Side-chain swaps in a minibinder against a bacterial DUF433 protein

The target was a DUF433 domain-containing protein from bacteria.

Target sequence: MAVAVQKMKVHPYIVKHKGVCGGRSIIDGTRIPVWSLIKWYKLGMSLEDIIRDFPQLPPSHIHDAFSYYYDHQEEIESDIQENDNESYFRKMINEKVVS

Starting binder sequence: HKKEEVEEIYREAAKIEFAYYEGNSDVLEEMEKLIKKLKNYPGYEKKAPLLEEAYEMFKEAIEIRKNGEDEELADAIFNYGMQLLRDVIEDLFQ

Modelled complex:
């Protein structure tokens, strides 16, 4: 009996809430999106810099965000591209201009 | 010019972004601090209008979010302002 089994990946400190950051993954207990954290890491901000500069974020949560990223790279890369893009900004403005 | 200076600038930019998502009123104060630091670098004068635009975009995004109704729009405006800020930093330190 061969069933395609996807191993469950558990990231206890990463959540999604409807209406928060467009439903994108965030660090639990905050409104900080995982894509934002990973973006700054890719721009050269080390894990040690993040832990030092944001003492209100437990190291466990920061590490879990990185673990989540490595398990969900396509999701987070797409989020970065979408949210760090002039085209996305103009799309949102056009959709919201109708008052 | 130095790697350490650029890294410090990027860390200040990240503080602005994380403060925004947390709903912290310090966003504009942190941006003012960052602009003051950037004034000391060659090429600042040519980039000042973009920084001013980013500042006004942060201000608008904060106001929209404070009213609680259009968080996606606010975040889009803020993220574009952050893109302008990052582009300025990249240009000044390249």
């Amino acid at each position: 009996m061969a069933v395609a089994v996807q191993k469950m990946k558990v990231h206890p400190y990463i959540v999604k809430h409807k209406g928060v950051c467009g439903g994108r993954s965030i660090i639990d207990g905050t409104r900080i999106p995982v894509w934002s954290l990973i973006k700054w890491y890719k721009l050269g901000m080390s894990l040690e810099d993040i832990i030092r500069d944001f003492p209100q974020l437990p190291p466990s949560h920061i590490h879990d965000a990185f673990s989540y990223y490595y398990d969900h790279q396509e999701e987070i890369e797409s989020d970065i591209q979408e949210n760090d893009n002039e085209s996305y900004f103009r799309k949102m403005i056009n959709e919201k201009v109708v008052s | 010019h130095k790697k350490e200076e650029v890294e410090e600038i990027y860390r200040e930019a990240a503080k602005i972004e994380f403060a925004y998502y947390e709903g912290n009123s310090d966003v504009l104060e942190e941006m003012e601090k960052l602009i003051k630091k950037l004034k000391n670098y060659p090429g600042y004068e040519k980039k000042a209008p973009l920084l001013e635009e980013a500042y006004e975009m942060f201000k608008e995004a904060i106001e929209i979010r404070k009213n609680g109704e259009d968080e996606e729009l606010a975040d889009a405006i803020f993220n574009y302002g952050m893109q302008l800020l990052r582009d300025v930093i990249e240009d000044l330190f390249q």

All structures and binding outcomes described here were predicted by computer, and none was measured.

The first candidate carried Arg11→Gln and Ala14→Met in binder helix 1 and Arg86→Val in helix 4. Together they were expected to help. Gln11 replaced a salt bridge to target Asp53 with a hydrogen bond and removed a positive charge near target Arg52. Met14 kept alanine's contacts with target Trp40 and Met45 and reached on to Ile50 and Phe54, as suits a long, flexible side chain on a hydrophobic patch. Val86 gave up a salt bridge to target Asp84 but added Trp40 to its contact with Leu43. Better nonpolar packing may explain the gain, though no swap was isolated. This candidate became the reference.

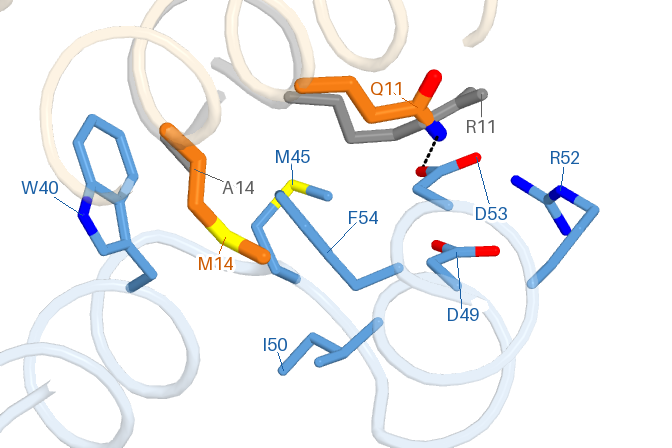
Arg11→Gln and Ala14→Met near target Trp40, Met45, Asp53 and Phe54, with old side chains gray, new ones orange and target residues blue. Throughout, dashed lines are the polar contacts of just the one model drawn; only those that persist from model to model count as bonds in the text.

Ala13→Lys, Glu17→Ser and Tyr80→Phe came next, and their predicted effect was strongly negative. The binder could not be placed with confidence, so only the old contacts offered clues. Glu17 had formed hydrogen bonds to target Ser36 and Trp40 and a salt bridge to Lys39, a network that short, neutral serine was unlikely to reproduce. Lys13 also put a long, charged side chain where alanine had rested against that tryptophan. The reference was kept.

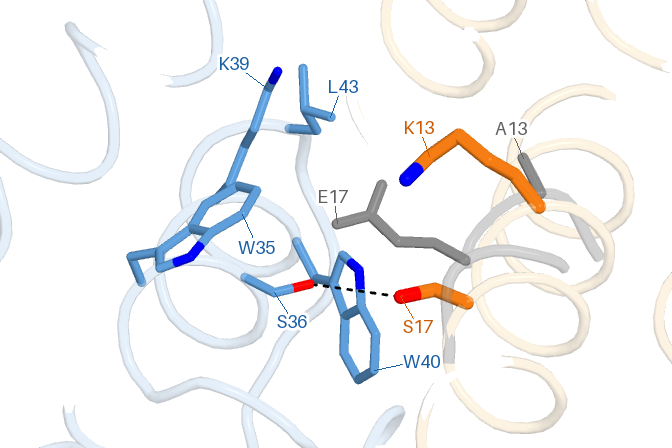
Glu17→Ser and Ala13→Lys beside target Ser36, Lys39 and Trp40.

A candidate with Glu7→Leu, Tyr10→His and Glu17→Val, all in helix 1, was expected to hurt substantially. Leu7 removed a negative charge near target Asp49 and packed against Met45, while His10 retained contact with target Trp40. Val17 also touched Trp40 but could form neither glutamate's hydrogen bonds nor its salt bridge. That loss was a plausible cause, and the swaps were discarded.

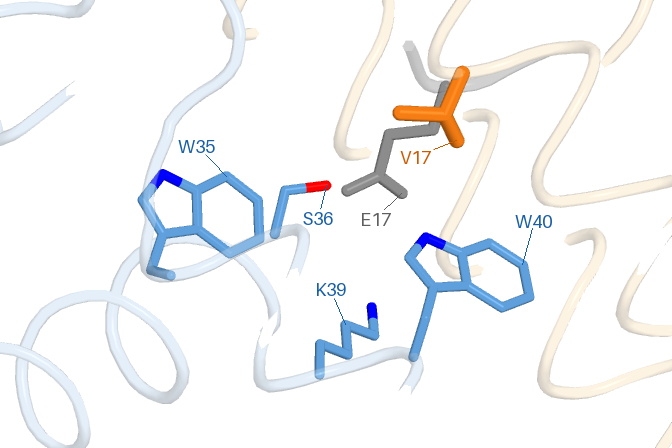
Glu17→Val among target Trp35, Ser36, Lys39 and Trp40.

For Glu7→Thr, Glu22→Ala and Glu53→Ser, the predicted effect was negative. Binder Glu22 had lain against target Thr30 and Ile32 and hydrogen-bonded to the backbone of Arg31, whereas alanine made no lasting contact. Thr7 only grazed the target, and binder position 53 stayed off the interface. Binder Tyr21 gained contacts with target Arg31 and Ile32, apparently too little to compensate, and the reference stood.

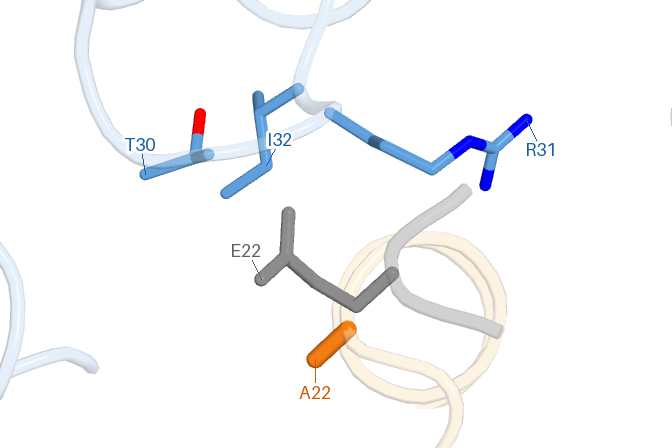
Glu22→Ala opposite target Thr30, Arg31 and Ile32.

Glu22→Ala was then combined with Asn40→Lys and Ile77→Leu, a set expected to hurt badly. Position 22 again lost its hold on the target loop. Binder positions 40 and 77 had no persistent target contact before or after, so the contacts did not explain the larger penalty. None of these swaps was retained.

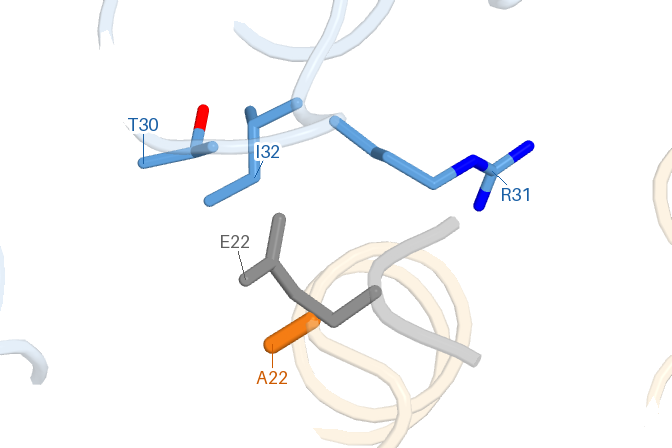
Glu22→Ala beside the target loop of Thr30, Arg31 and Ile32.

Phe18→His, Glu22→Phe and Val86→Phe had a large negative predicted effect and yielded no reliable model of the complex. His18 put a more polar ring where phenylalanine had met hydrophobic target Ile32, Leu37 and Phe54. Phe22 lacked glutamate's hydrogen-bonding group, and Phe86 may have crowded target Trp40 and Leu43. Any of these could have contributed, and the reference was unchanged.

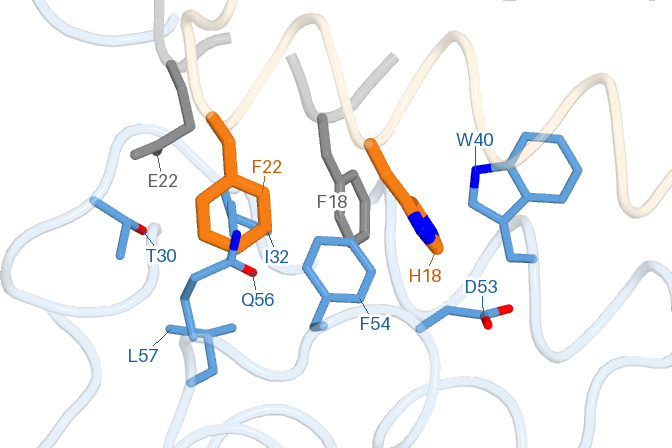
Phe18→His and Glu22→Phe near target Thr30, Ile32 and Phe54.

The combination of Phe18→Tyr, Tyr80→Lys and Val86→Ala was expected to hurt considerably. Tyr18 kept target Ile32 and Phe54 and exchanged Leu37 for Trp40 and Leu57, bringing a hydroxyl into largely nonpolar surroundings. In helix 4, Lys80 formed a salt bridge with target Glu86 and still touched Phe89, but Ala86 no longer reached target Trp40 or Leu43. The new charge pair seemingly could not offset poorer hydrophobic packing, and the candidate was dropped.

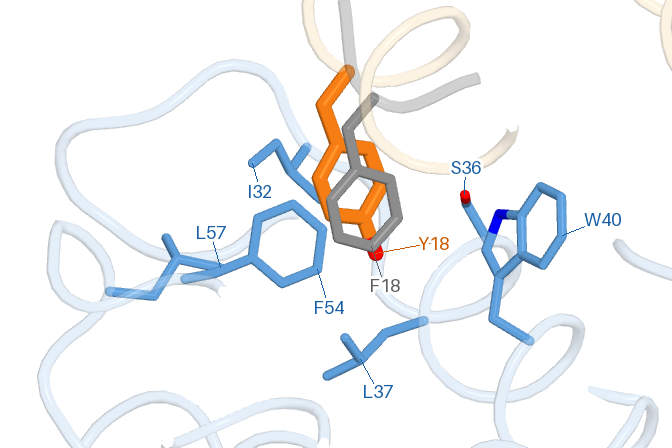
Phe18→Tyr among target Ile32, Leu37, Trp40, Phe54 and Leu57.

With Met14→Leu, Tyr21→Glu and Ile77→Val, the predicted effect was sharply negative. Branched Leu14 missed target Ile50, which methionine had reached. Glu21 merely brushed the loop where the tyrosine ring had rested on target Cys21 and Pro33, and neighbouring binder Glu22 lost its hydrogen bond. Val77 gained target Phe89, but the looser fit along helix 1 probably mattered more. The reference remained in place.

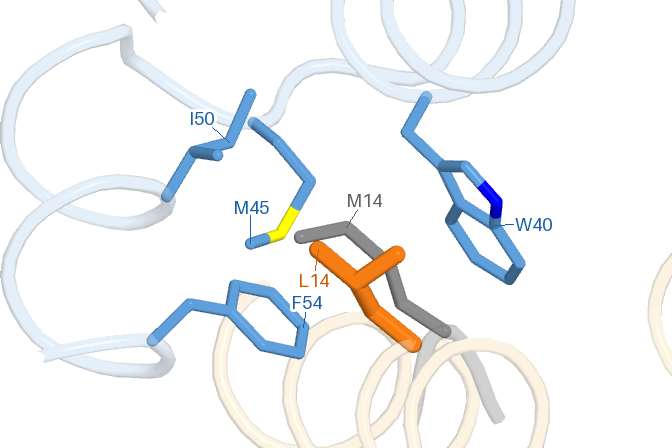
Met14→Leu against target Trp40, Met45, Ile50 and Phe54.

Glu17→Asp, Glu72→Lys and Ile77→Met were together expected to hurt. Asp17 preserved the hydrogen bonds to target Ser36 and Trp40 but lost the salt bridge to Lys39, suggesting that reach mattered as well as charge. Binder position 72 remained marginal to the interface, and Met77 picked up target Phe89. The swaps were not carried forward.

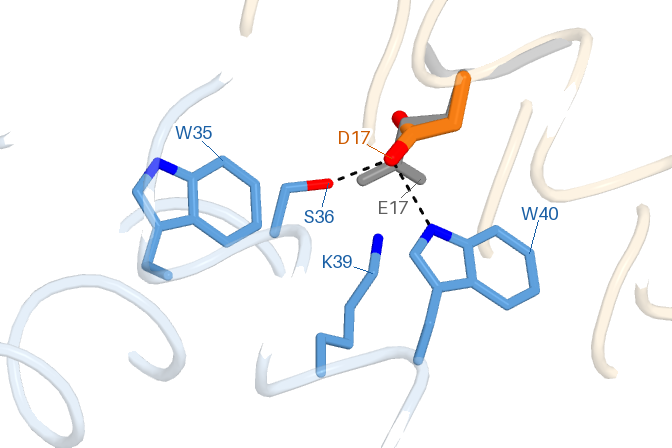
Glu17→Asp beside target Ser36, Lys39 and Trp40.

A negative effect was predicted for Glu17→Ser, Glu22→Asn and Glu60→Gln. Ser17 touched target Trp40 without any of glutamate's polar bonds, and Asn22 kept target Ile32 but lost the hydrogen bond to the Arg31 backbone. Binder position 60 made no lasting contact. Since the binder still docked with Ser17, serine alone probably did not account for the earlier unplaceable candidate. The reference was retained.

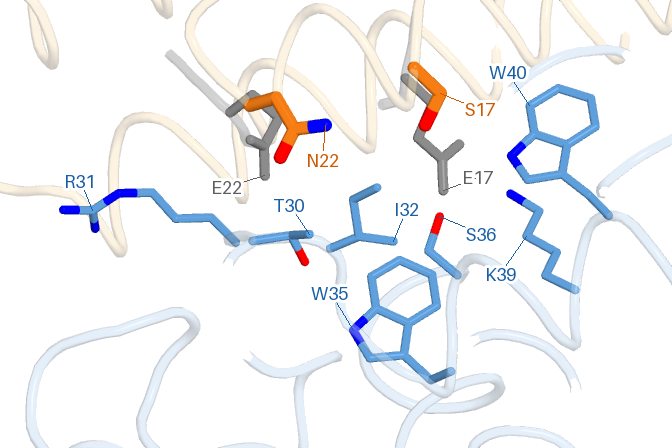
Glu17→Ser and Glu22→Asn near target Arg31, Ile32, Ser36, Lys39 and Trp40.

Phe18→Ala, Ala76→Leu and Gln83→Met had a positive predicted effect, and the binder shifted on the target. Ala18 gave up target Ile32 and Leu37, kept Phe54 and gained a backbone hydrogen bond to Gln56. In helix 4, Leu76 met target Met92 and Ile93 where alanine had touched Tyr88, and Met83 extended glutamine's contact with target Asp84 to Asn85, Glu86 and Phe89. Binder Met14 added target Asp49 and Asp53, although binder Gln11 lost its hydrogen bond to the latter. Removing the ring may have let the binder reseat while the larger nonpolar side chains gripped the target helix, but their shares could not be separated. This candidate became the new reference.

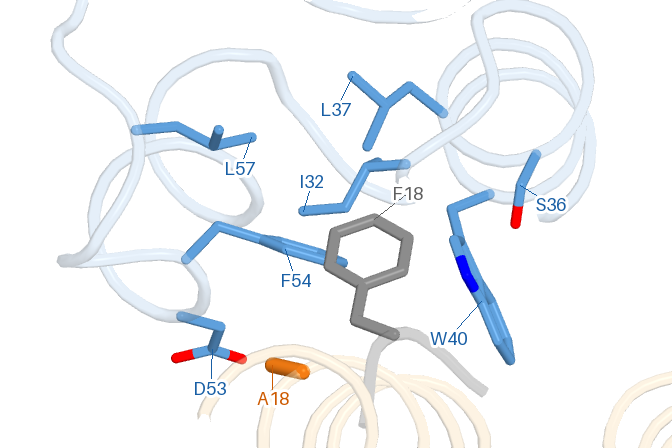
Phe18→Ala near target Ile32, Leu37, Trp40 and Phe54.

On that background, Glu17→Ala, Leu76→Asp and Asn79→His were expected to hurt severely. No trustworthy binding arrangement emerged. Ala17 could not sustain the polar network around target Lys39, and Asp76 put a charge where leucine had met target Met92 and Ile93. His79 was also bulkier than the asparagine that had packed against target Trp35 and Phe89. The candidate was set aside.

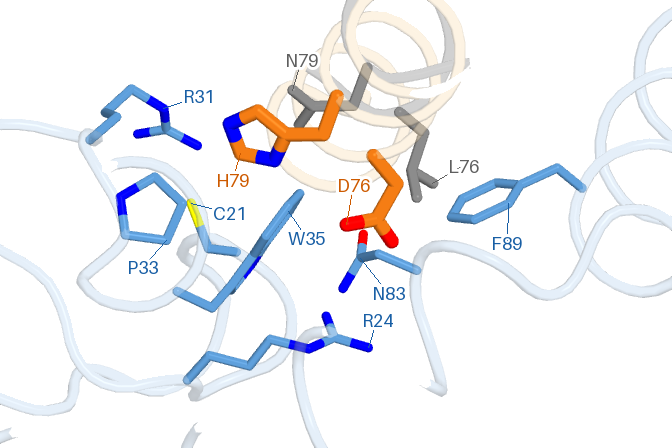
Leu76→Asp and Asn79→His near target Arg31, Trp35, Asn83 and Phe89.

The predicted effect of Tyr10→Met, Met14→Tyr and Tyr21→Lys was strongly negative, with the binder's position left uncertain. A rigid tyrosine may have fitted poorly where Met14 had nestled among target Trp40, Met45, Ile50 and Phe54. The other swaps removed rings that had covered target Leu43 and Met45, from position 10, and target Arg31, Ile32 and Pro33, from position 21. Lysine might also have been repelled by that arginine. The reference held.

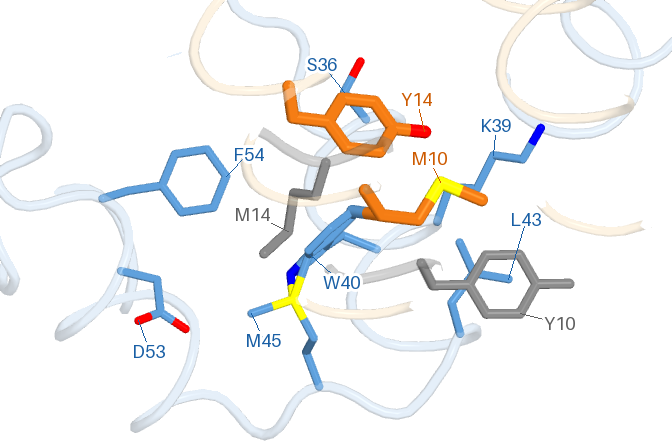
Met14→Tyr and Tyr10→Met near target Trp40, Leu43, Met45 and Phe54.

Glu7→Gln, Asp75→Gln and Met82→Trp were expected to hurt. Gln7 traded contact with target Met45 for a hydrogen bond to Asp49, and Trp82 packed against target Trp40 as methionine had. Neutral Gln75 lost the salt bridge to target Arg31, while nearby binder Glu71, Glu72 and Asn79 each lost a contact. A weaker hold by this end of helix 4 may have outweighed gains elsewhere, and the swaps were rejected.

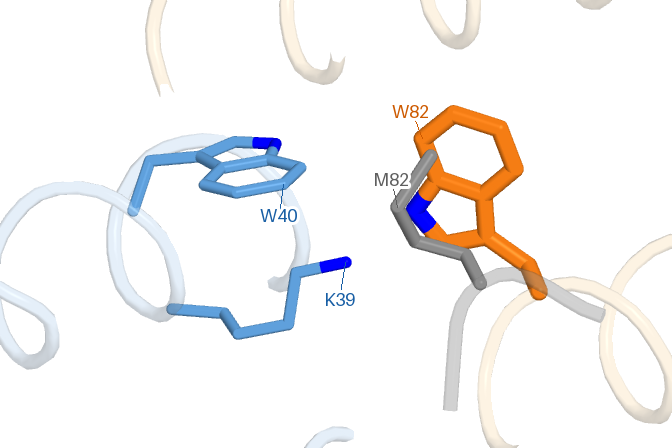
Met82→Trp beside target Lys39 and Trp40.

For Glu17→Asp, Ala18→Gly and Met82→Gly, the predicted effect was large and negative, and the modelled placement was unreliable. The glycines removed side chains that had touched target Phe54 and Trp40, respectively, and may have destabilized both binder helices. Asp17 had earlier failed to pair with target Lys39 and may have done so again. The reference was kept.

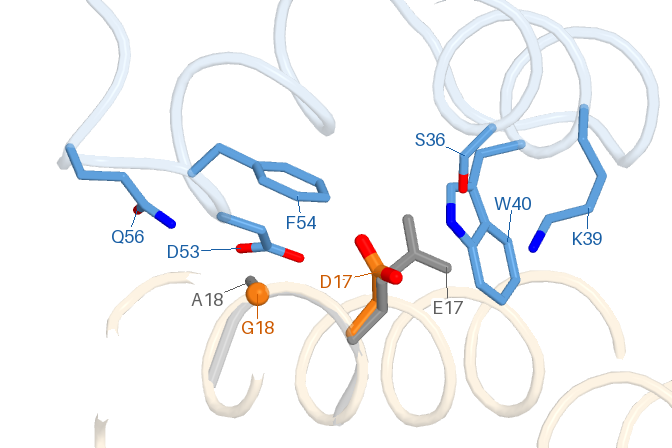
Glu17→Asp and Ala18→Gly near target Ser36, Lys39, Trp40 and Phe54, with the candidate laid onto the reference pose.

Asp70→Ala, Leu73→Phe and Asp75→Thr, in helix 4 and the preceding loop, were expected to hurt greatly. The complex could not be modelled confidently. The aspartates had formed salt bridges with target Lys96 and Arg31, respectively, which neutral replacements could not maintain. Phe73 may also have been too bulky where leucine had lain against target Ile93 and Lys96. These swaps were not adopted.

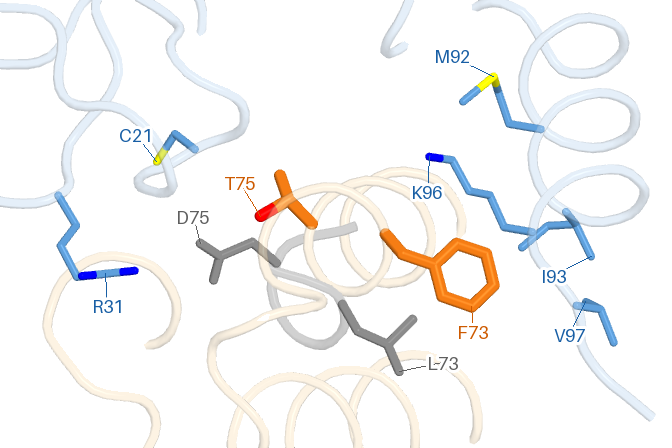
Leu73→Phe and Asp75→Thr near target Arg31, Met92, Ile93 and Lys96.

The best design overall therefore carried Arg11→Gln, Ala14→Met, Phe18→Ala, Ala76→Leu, Gln83→Met and Arg86→Val. Its interface was modelled with confidence, and its predicted binding was far better than that of the starting binder.

Final binder sequence: HKKEEVEEIYQEAMKIEAAYYEGNSDVLEEMEKLIKKLKNYPGYEKKAPLLEEAYEMFKEAIEIRKNGEDEELADLIFNYGMMLLVDVIEDLFQ

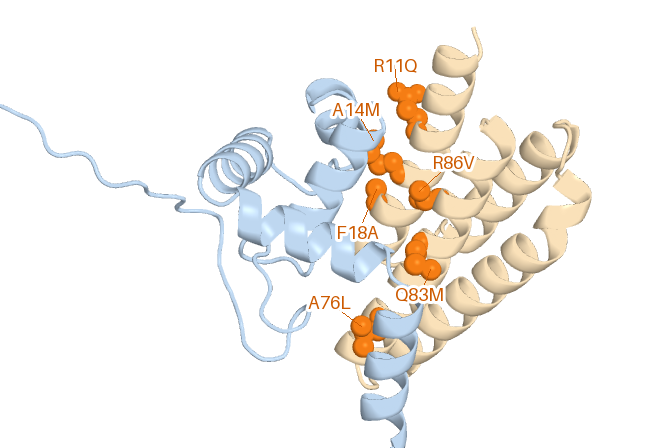
The final complex, with the target pale blue, the binder pale orange and side chains differing from the start shown as orange spheres.

The predictions favored a binder that covered two hydrophobic areas of the target, although swaps came in groups and each positional preference remained an inference. Around target Trp40, Met45, Ile50 and Phe54, they favored flexible Met14, supported by Tyr10, Ala13, Met82 and Val86, with neutral Gln11 nearby and small Ala18 in the shifted pose. Along target Phe89, Met92 and Ile93, they favored nonpolar Leu73, Leu76 and Met83. Binder Tyr21 supplied a ring against the target loop at Pro33.

The predictions also favored acidic side chains facing the target's positive charges: Glu17 for Lys39, with hydrogen bonds to Ser36 and Trp40, Asp75 for Arg31 and Asp70 for Lys96. Every candidate that replaced binder Glu17 was predicted to bind less well. The changes to avoid, on this evidence, were shortening Glu17, neutralizing these acids, placing charge at binder position 21 or 76, putting leucine or tyrosine at position 14, and introducing glycine into the contacting helices.